The target was a chemotaxis signal transduction protein from Bacillus, possibly a single domain of it.

Target sequence: MATLGHAVTFMMGNQPYAISLEYIKSIEPFDLIETQEPGSSVILGKSIIRDEEVIVLDLQSFLLDHPFQQTEESRLLYVEAENERFAIAVSAGEVINGHDLKLKEMGLAGNQDNQFVTNVVLLNDQIIPVINPQILFGTFHQIVR

Starting minibinder, 74 residues: ENPYKKLKKILKEAIAKKLDDDDSEFLEASLKQLEKNPSKGNVKFVIYILQNIFPDFINEDIKEKFYEVIEKLA

This is the structural model for those sequences.
Amino acid sequence: MATLGHAVTFMMGNQPYAISLEYIKSIEPFDLIETQEPGSSVILGKSIIRDEEVIVLDLQSFLLDHPFQQTEESRLLYVEAENERFAIAVSAGEVINGHDLKLKEMGLAGNQDNQFVTNVVLLNDQIIPVINPQILFGTFHQIVR
Amino acid sequence: ENPYKKLKKILKEAIAKKLDDDDSEFLEASLKQLEKNPSKGNVKFVIYILQNIFPDFINEDIKEKFYEVIEKLA
Repeated sequence: MATLGHAVTFMMGNQPYAISLEYIKSIEPFDLIETQEPGSSVILGKSIIRDEEVIVLDLQSFLLDHPFQQTEESRLLYVEAENERFAIAVSAGEVINGHDLKLKEMGLAGNQDNQFVTNVVLLNDQIIPVINPQILFGTFHQIVR
Repeated sequence: ENPYKKLKKILKEAIAKKLDDDDSEFLEASLKQLEKNPSKGNVKFVIYILQNIFPDFINEDIKEKFYEVIEKLA
């Protein structure tokens, strides 16, 4: 079992999440060039980041029962895994050193919907789910094409 | 009458005595978070977390209690 290492923590709704810093290319201002396409509840729209058109995901809607709502603290988390890139709509977060944080692996039994949450860590008496972008992208690959 | 307090009691009675200190911290953090953010989505997330990190201790009776709480939140 590996440690979390450096990670970005961020908010979706009232729930904190984390992604290992190794997958984070940048944290960008929230800015969309297109809004959600009909027929997809997880895609918020598209943005331009570093001269690339990037699909923006509304993971908040997928994981929680309420959609993403833009605020002044909204950001796009620019994520790369296996030469594919996407952005996640989040509230502003911070970089942490998770080396000494208690970490538990999530099991694999019977889970179909949230396989991209692979671990949980404890930080300041909060349980923080860890998202694996490699699995996340695989989960939504059919939508992104 | 408070469904979150009832669920917390059930989990503490069922599994807390069997956990070491580190696992107990995860359980307590999960219960605190459940009380802080009482929504259908958060309850679903907490049961998902607990059954995957404590699979030997989350049986079908405990899962049913989570689902009862979820139904009351609808």

The target site combined hydrophobic strand residues (V120, V121, L122, I127, P129) with polar Q15 and loops carrying K102, K104, M106 and G107. The binder faced it with helices 2 and 3. Every structure and binding outcome here was predicted from a modelled interface, not measured. Each step modified the incumbent, the best design so far, and was compared with it.

## Step 1

Adding F26M, K36Y and F54L to the binder was predicted to weaken binding. Binder F26, on helix 2, had nestled among target K102, K104, V120, V121, L122 and I127, whereas binder K36 and F54 only grazed the site. Losing that ring was a plausible cause, but the variant could not be placed reliably and was dropped.

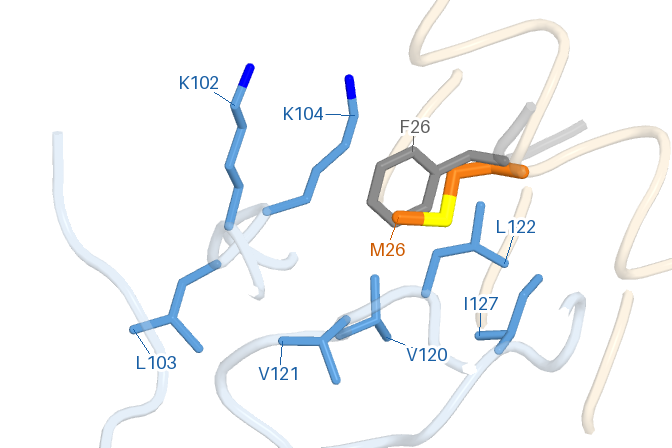
F26M beside target K102, K104, V120, L122 and I127, with the old side chain gray, the new one orange and target residues blue. Here and below, any dashes link polar atoms that lie close in one sampled model; only those that persist from model to model count as bonds in the text.

## Step 2

For D22W, F26H and N52H, predicted binding went sharply downward. Binder D22 had formed a salt bridge with target K102, and binder N52 had hydrogen-bonded to target G107. Removing the charge and making ring 26 more polar may both have hurt, though no dependable pose showed how. The incumbent stayed.

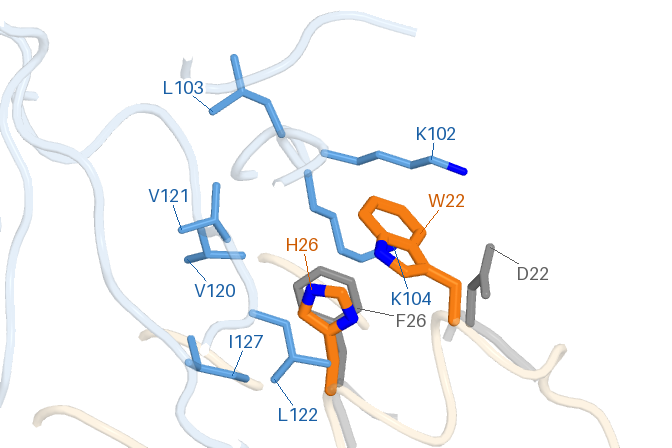
F26H and D22W with target K102, K104, V120 and L122.

## Step 3

The modelled interaction of the K36D variant kept about the strength of the incumbent, which was retained. Binder K36 had only brushed target Q126, and aspartate found no lasting partner, suggesting that charge mattered little at this helix 2 position.

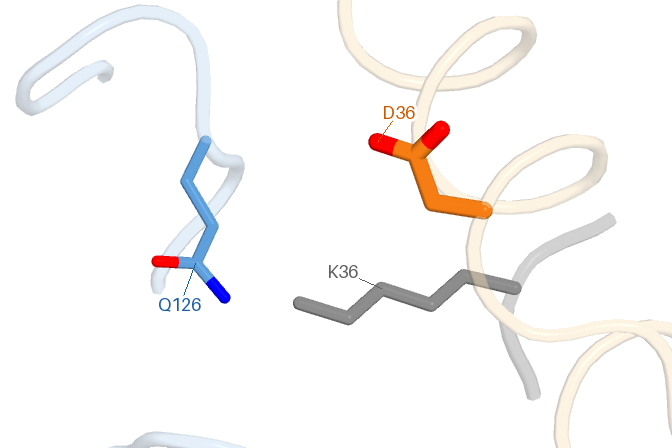
K36D near target Q126.

## Step 4

With D23W, the complex was expected to form less readily. Binder D23, on helix 2, traded its salt bridge with target K104 for packing against that lysine. Binder D22 took up the bridge, but binder I53 lost K104, and binder I49 shifted from target M106 and V120 to I127. The bulky ring apparently unsettled nearby packing and was not kept.

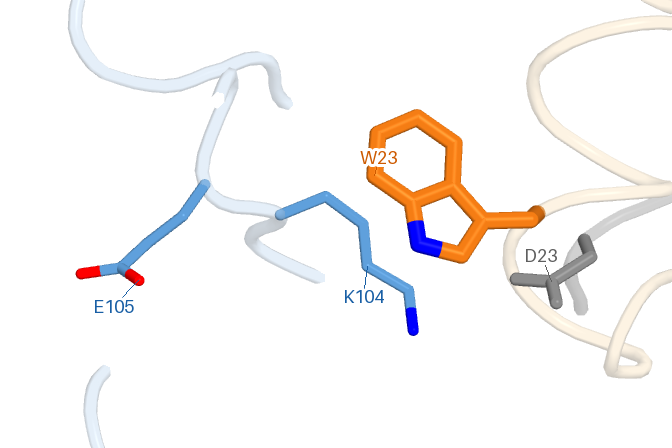
D23W with target K104 and E105.

## Step 5

Adding Q51E was predicted to leave binding about the same, so the incumbent stayed. Binder Q51, on helix 3, had no stable contact, and glutamate merely skimmed target A109, which offered no charge to pair with.

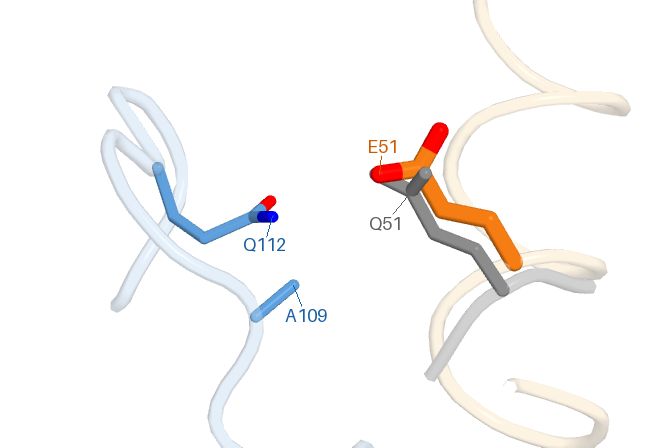
Q51E near target A109 and Q112.

## Step 6

For F26E, K40R and F45Y, the computed direction of binding was steeply downward, and the set was discarded. Binder K40 had scarcely reached target D65, while binder F45 had rested on target P129. No reliable pose emerged, but putting a carboxylate into the largely hydrophobic seat of binder F26 was a likely cost.

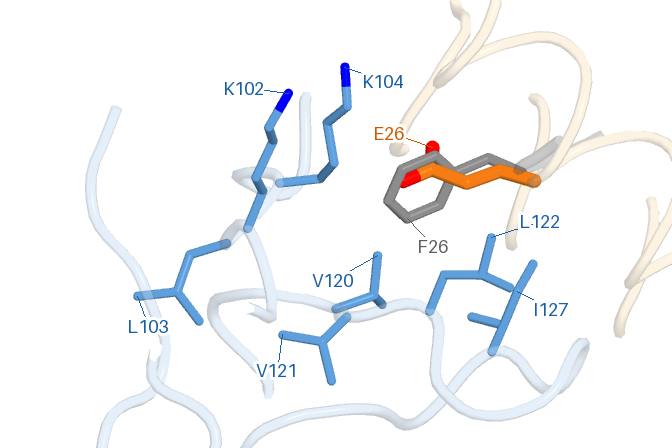
F26E with target K102, K104, V120, L122 and I127.

## Step 7

The variant carrying F26M, F45Y and Y48L lost much predicted strength against the incumbent, which remained. Binder Y48 had lain against target M106 and N114, hydrogen-bonding to the latter's backbone. Losing rings on both helices may have stripped away broad packing surfaces, although the new arrangement was too uncertain to read.

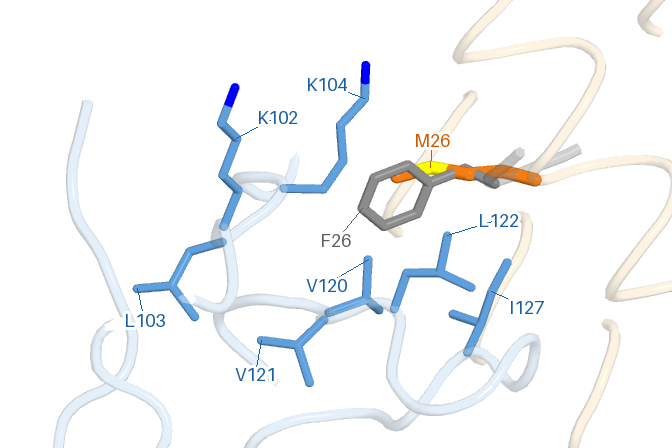
F26M with target V120, V121, L122 and I127.

## Step 8

With A29I, the complex was predicted to form less readily, so alanine stayed. On helix 2, binder A29 had touched target Q126, and isoleucine also reached L122 and D125. However, binder E25 lost its salt bridge to target K102, and binder F26 lost target K102 and V121. The branched side chain seemed to gain its contacts at its neighbours' expense.

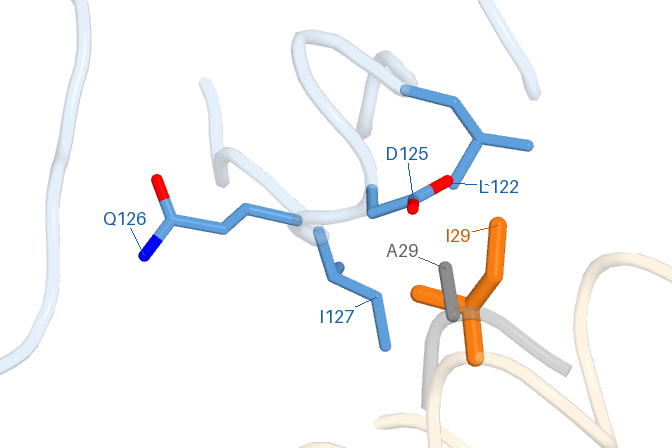
A29I with target L122, D125, Q126 and I127.

## Step 9

Adding F26Y, Y48F and N52G was predicted to tighten binding, and this variant became the incumbent. Binder Y26 kept a ring against target K104, V120, L122 and I127. Binder F48 gave up the hydrogen bond to target N114 but extended its packing to V117. Binder G52 retained the backbone-to-backbone hydrogen bond with target G107, which needs no side chain.

Elsewhere, binder F45, I49 and Q51 gained contact with target Q15, I127 and G110, respectively, while the salt bridges to target K102 disappeared. Better seating of helix 3 may have outweighed the losses, but no single substitution could be credited.

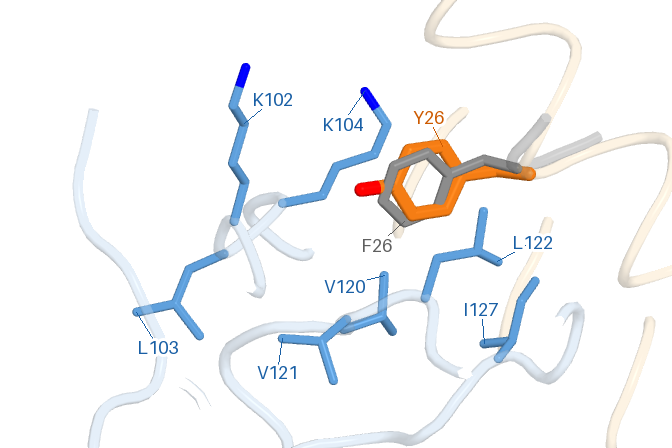
F26Y with target K104, V120, L122 and I127.

## Step 10

For E25K, F45P and I53T, predicted binding fell steeply, and the incumbent held. Binder F45 had covered target Q15, Y17 and P129, binder I53 had met target K104 and V120, and binder E25 had been marginal. Proline could have distorted helix 3, and threonine offered less hydrophobic surface, but no trustworthy pose supported either explanation.

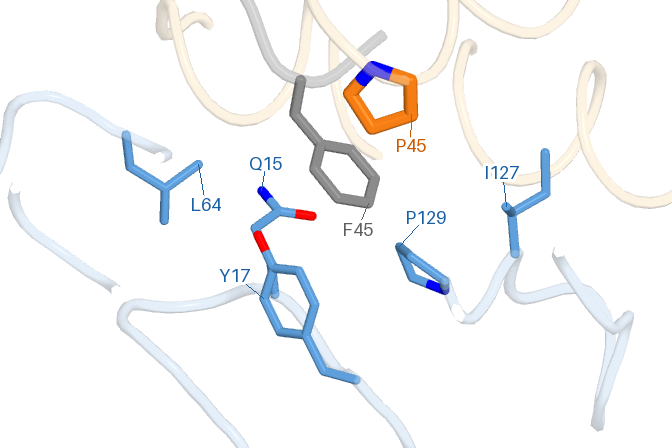
F45P, with the variant laid onto the earlier design's pose, near target Q15, Y17 and P129.

## Step 11

The K32E variant roughly matched the incumbent's computed strength and was not adopted. The faint contact between binder K32, on helix 2, and target D125 vanished, as did that between binder Q51 and target G110. Neither appeared to contribute much here.

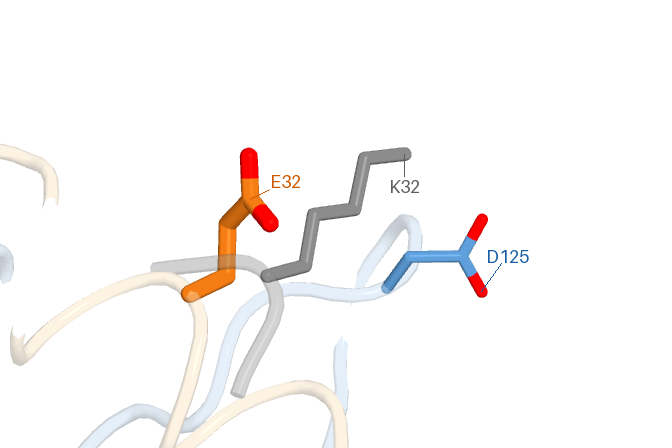
K32E near target D125.

## Step 12

With Q33K, the complex was expected to form more readily, and the substitution was carried forward. Both side chains hydrogen-bonded from helix 2 to target Q15, while binder F45 lost target Y17 and binder Q51 lost target G110. A charged donor might have suited Q15 better, but the contacts did not explain the gain.

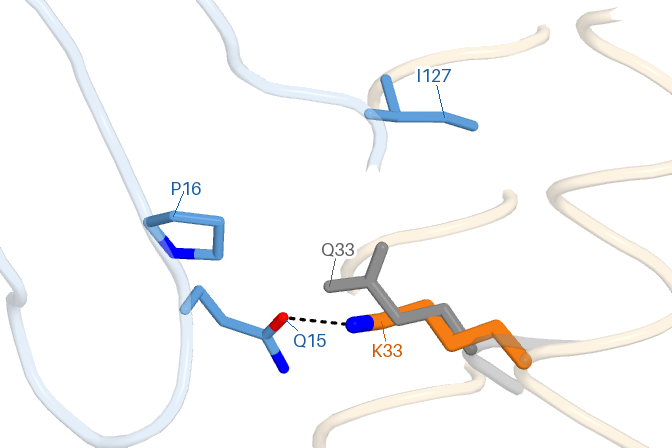
Q33K with target Q15, P16 and I127.

## Step 13

Adding E25W, Y26F and I49L made little difference to predicted binding, so the incumbent stayed. Binder W25 leaned on target K102 and L122. Binder F26 reached target K102 and L103 but lacked the hydrogen bond that tyrosine by then made to the target V120 backbone. Binder L49 also lost V120. The gains and losses may have cancelled.

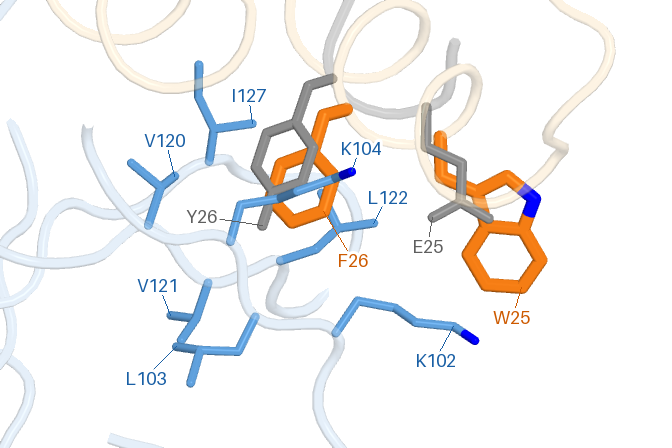
Y26F and E25W with target K102, L103, V120 and L122.

## Step 14

For G41D, modelled binding moved upward, giving a new incumbent. Binder G41, early in helix 3, had hardly met target Q15, whereas aspartate hydrogen-bonded to target H66. A short acceptor reaching this loop histidine probably supplied an extra anchor, with no other contacts lost.

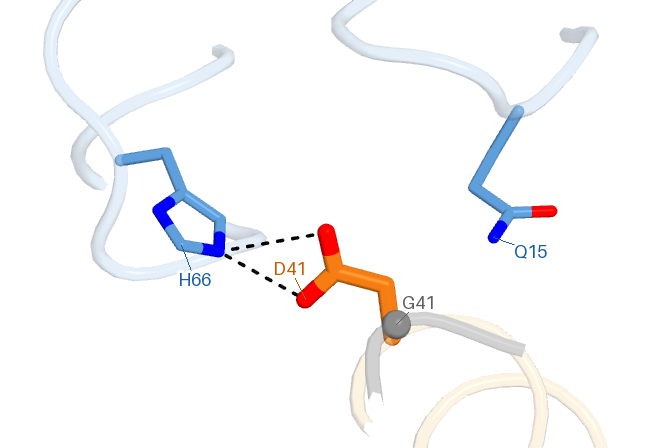
G41D with target Q15 and H66.

## Step 15

The I53L variant's interaction kept about the incumbent's predicted strength, and isoleucine was retained. Leucine extended this helix 3 position's contact from target K104 to M106 and V120. Meanwhile, binder Y26 lost its hydrogen bond to target V120 and its packing with V121 and I127, suggesting an even trade.

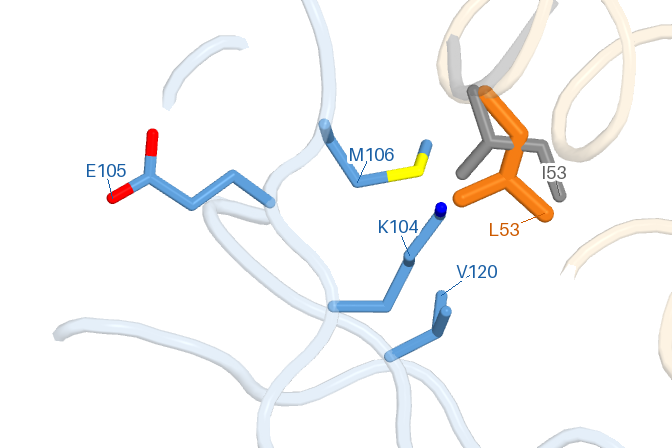
I53L with target K104, M106 and V120.

## Step 16

With I53F, the complex was predicted to form far less readily, and the variant was dropped. The ring spread beyond target K104 to E105, M106, N119 and V120, while binder I49 lost target P129. Since leucine had been tolerated, the larger, rigid ring may have crowded the interface, though contacts alone did not explain so large a loss.

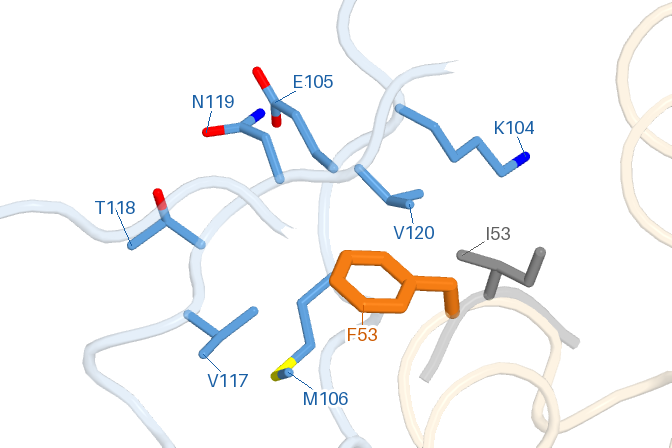
I53F with target K104, E105, M106, N119 and V120.

## Step 17

Adding A29K, I53L and F54W was predicted to weaken binding, so none was kept. Binder K29 formed a salt bridge with target D125, but binder K32 lost the one it had by then made there. Binder L53 added target M106, while W54, in a binder loop, found no stable partner. Binder F48 and I49 lost target N111 and P129, respectively. Because I53L alone had been about neutral, suspicion fell on the other substitutions or the combination.

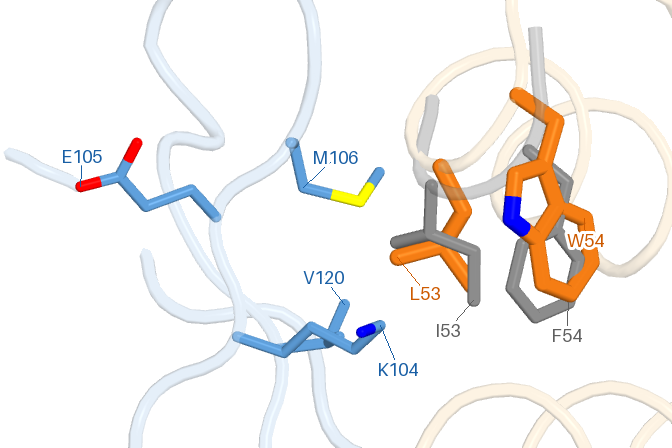
I53L and F54W with target K104, E105, M106 and V120.

## What the predictions favored

The best design came from step 14. It carried F26Y, Q33K, G41D, Y48F and N52G, had a confidently modelled interface, and was predicted to bind far better than the start.

Final sequence: ENPYKKLKKILKEAIAKKLDDDDSEYLEASLKKLEKNPSKDNVKFVIFILQGIFPDFINEDIKEKFYEVIEKLA

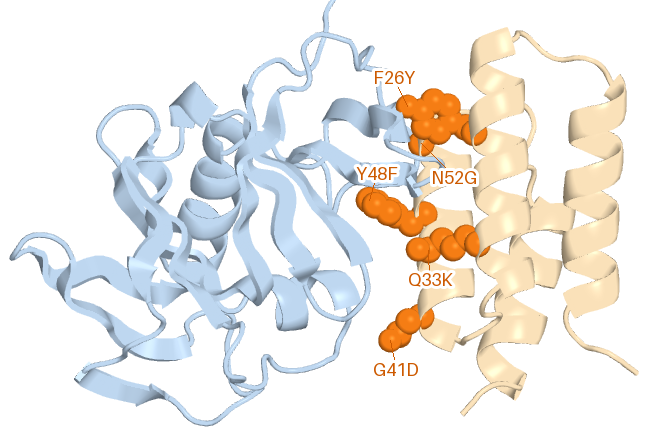
The final complex, with the target pale blue, the binder pale orange and side chains differing from the start as orange spheres.

On binder helix 2, the predictions favored tyrosine or phenylalanine at 26, against target K104, V120, L122 and I127. In the final model, the tyrosine also hydrogen-bonded to the target strand's backbone. On helix 3, they favored hydrophobic F45 and I49 over target I127 and P129, binder F48 against target M106 and V117, and isoleucine or leucine at binder position 53. Glycine sufficed at binder 52 for the backbone bond to target G107.

Around this core, the preferred polar partners were binder D23 for target K104, binder K33 for target Q15, and binder D41 for target H66.

The predictions disfavored the bulky substitutions D23W, A29I and I53F, even where they touched more of the target. Variants with methionine, histidine or glutamate at binder 26, or proline or tyrosine at 45, also fared worse, though always alongside other substitutions.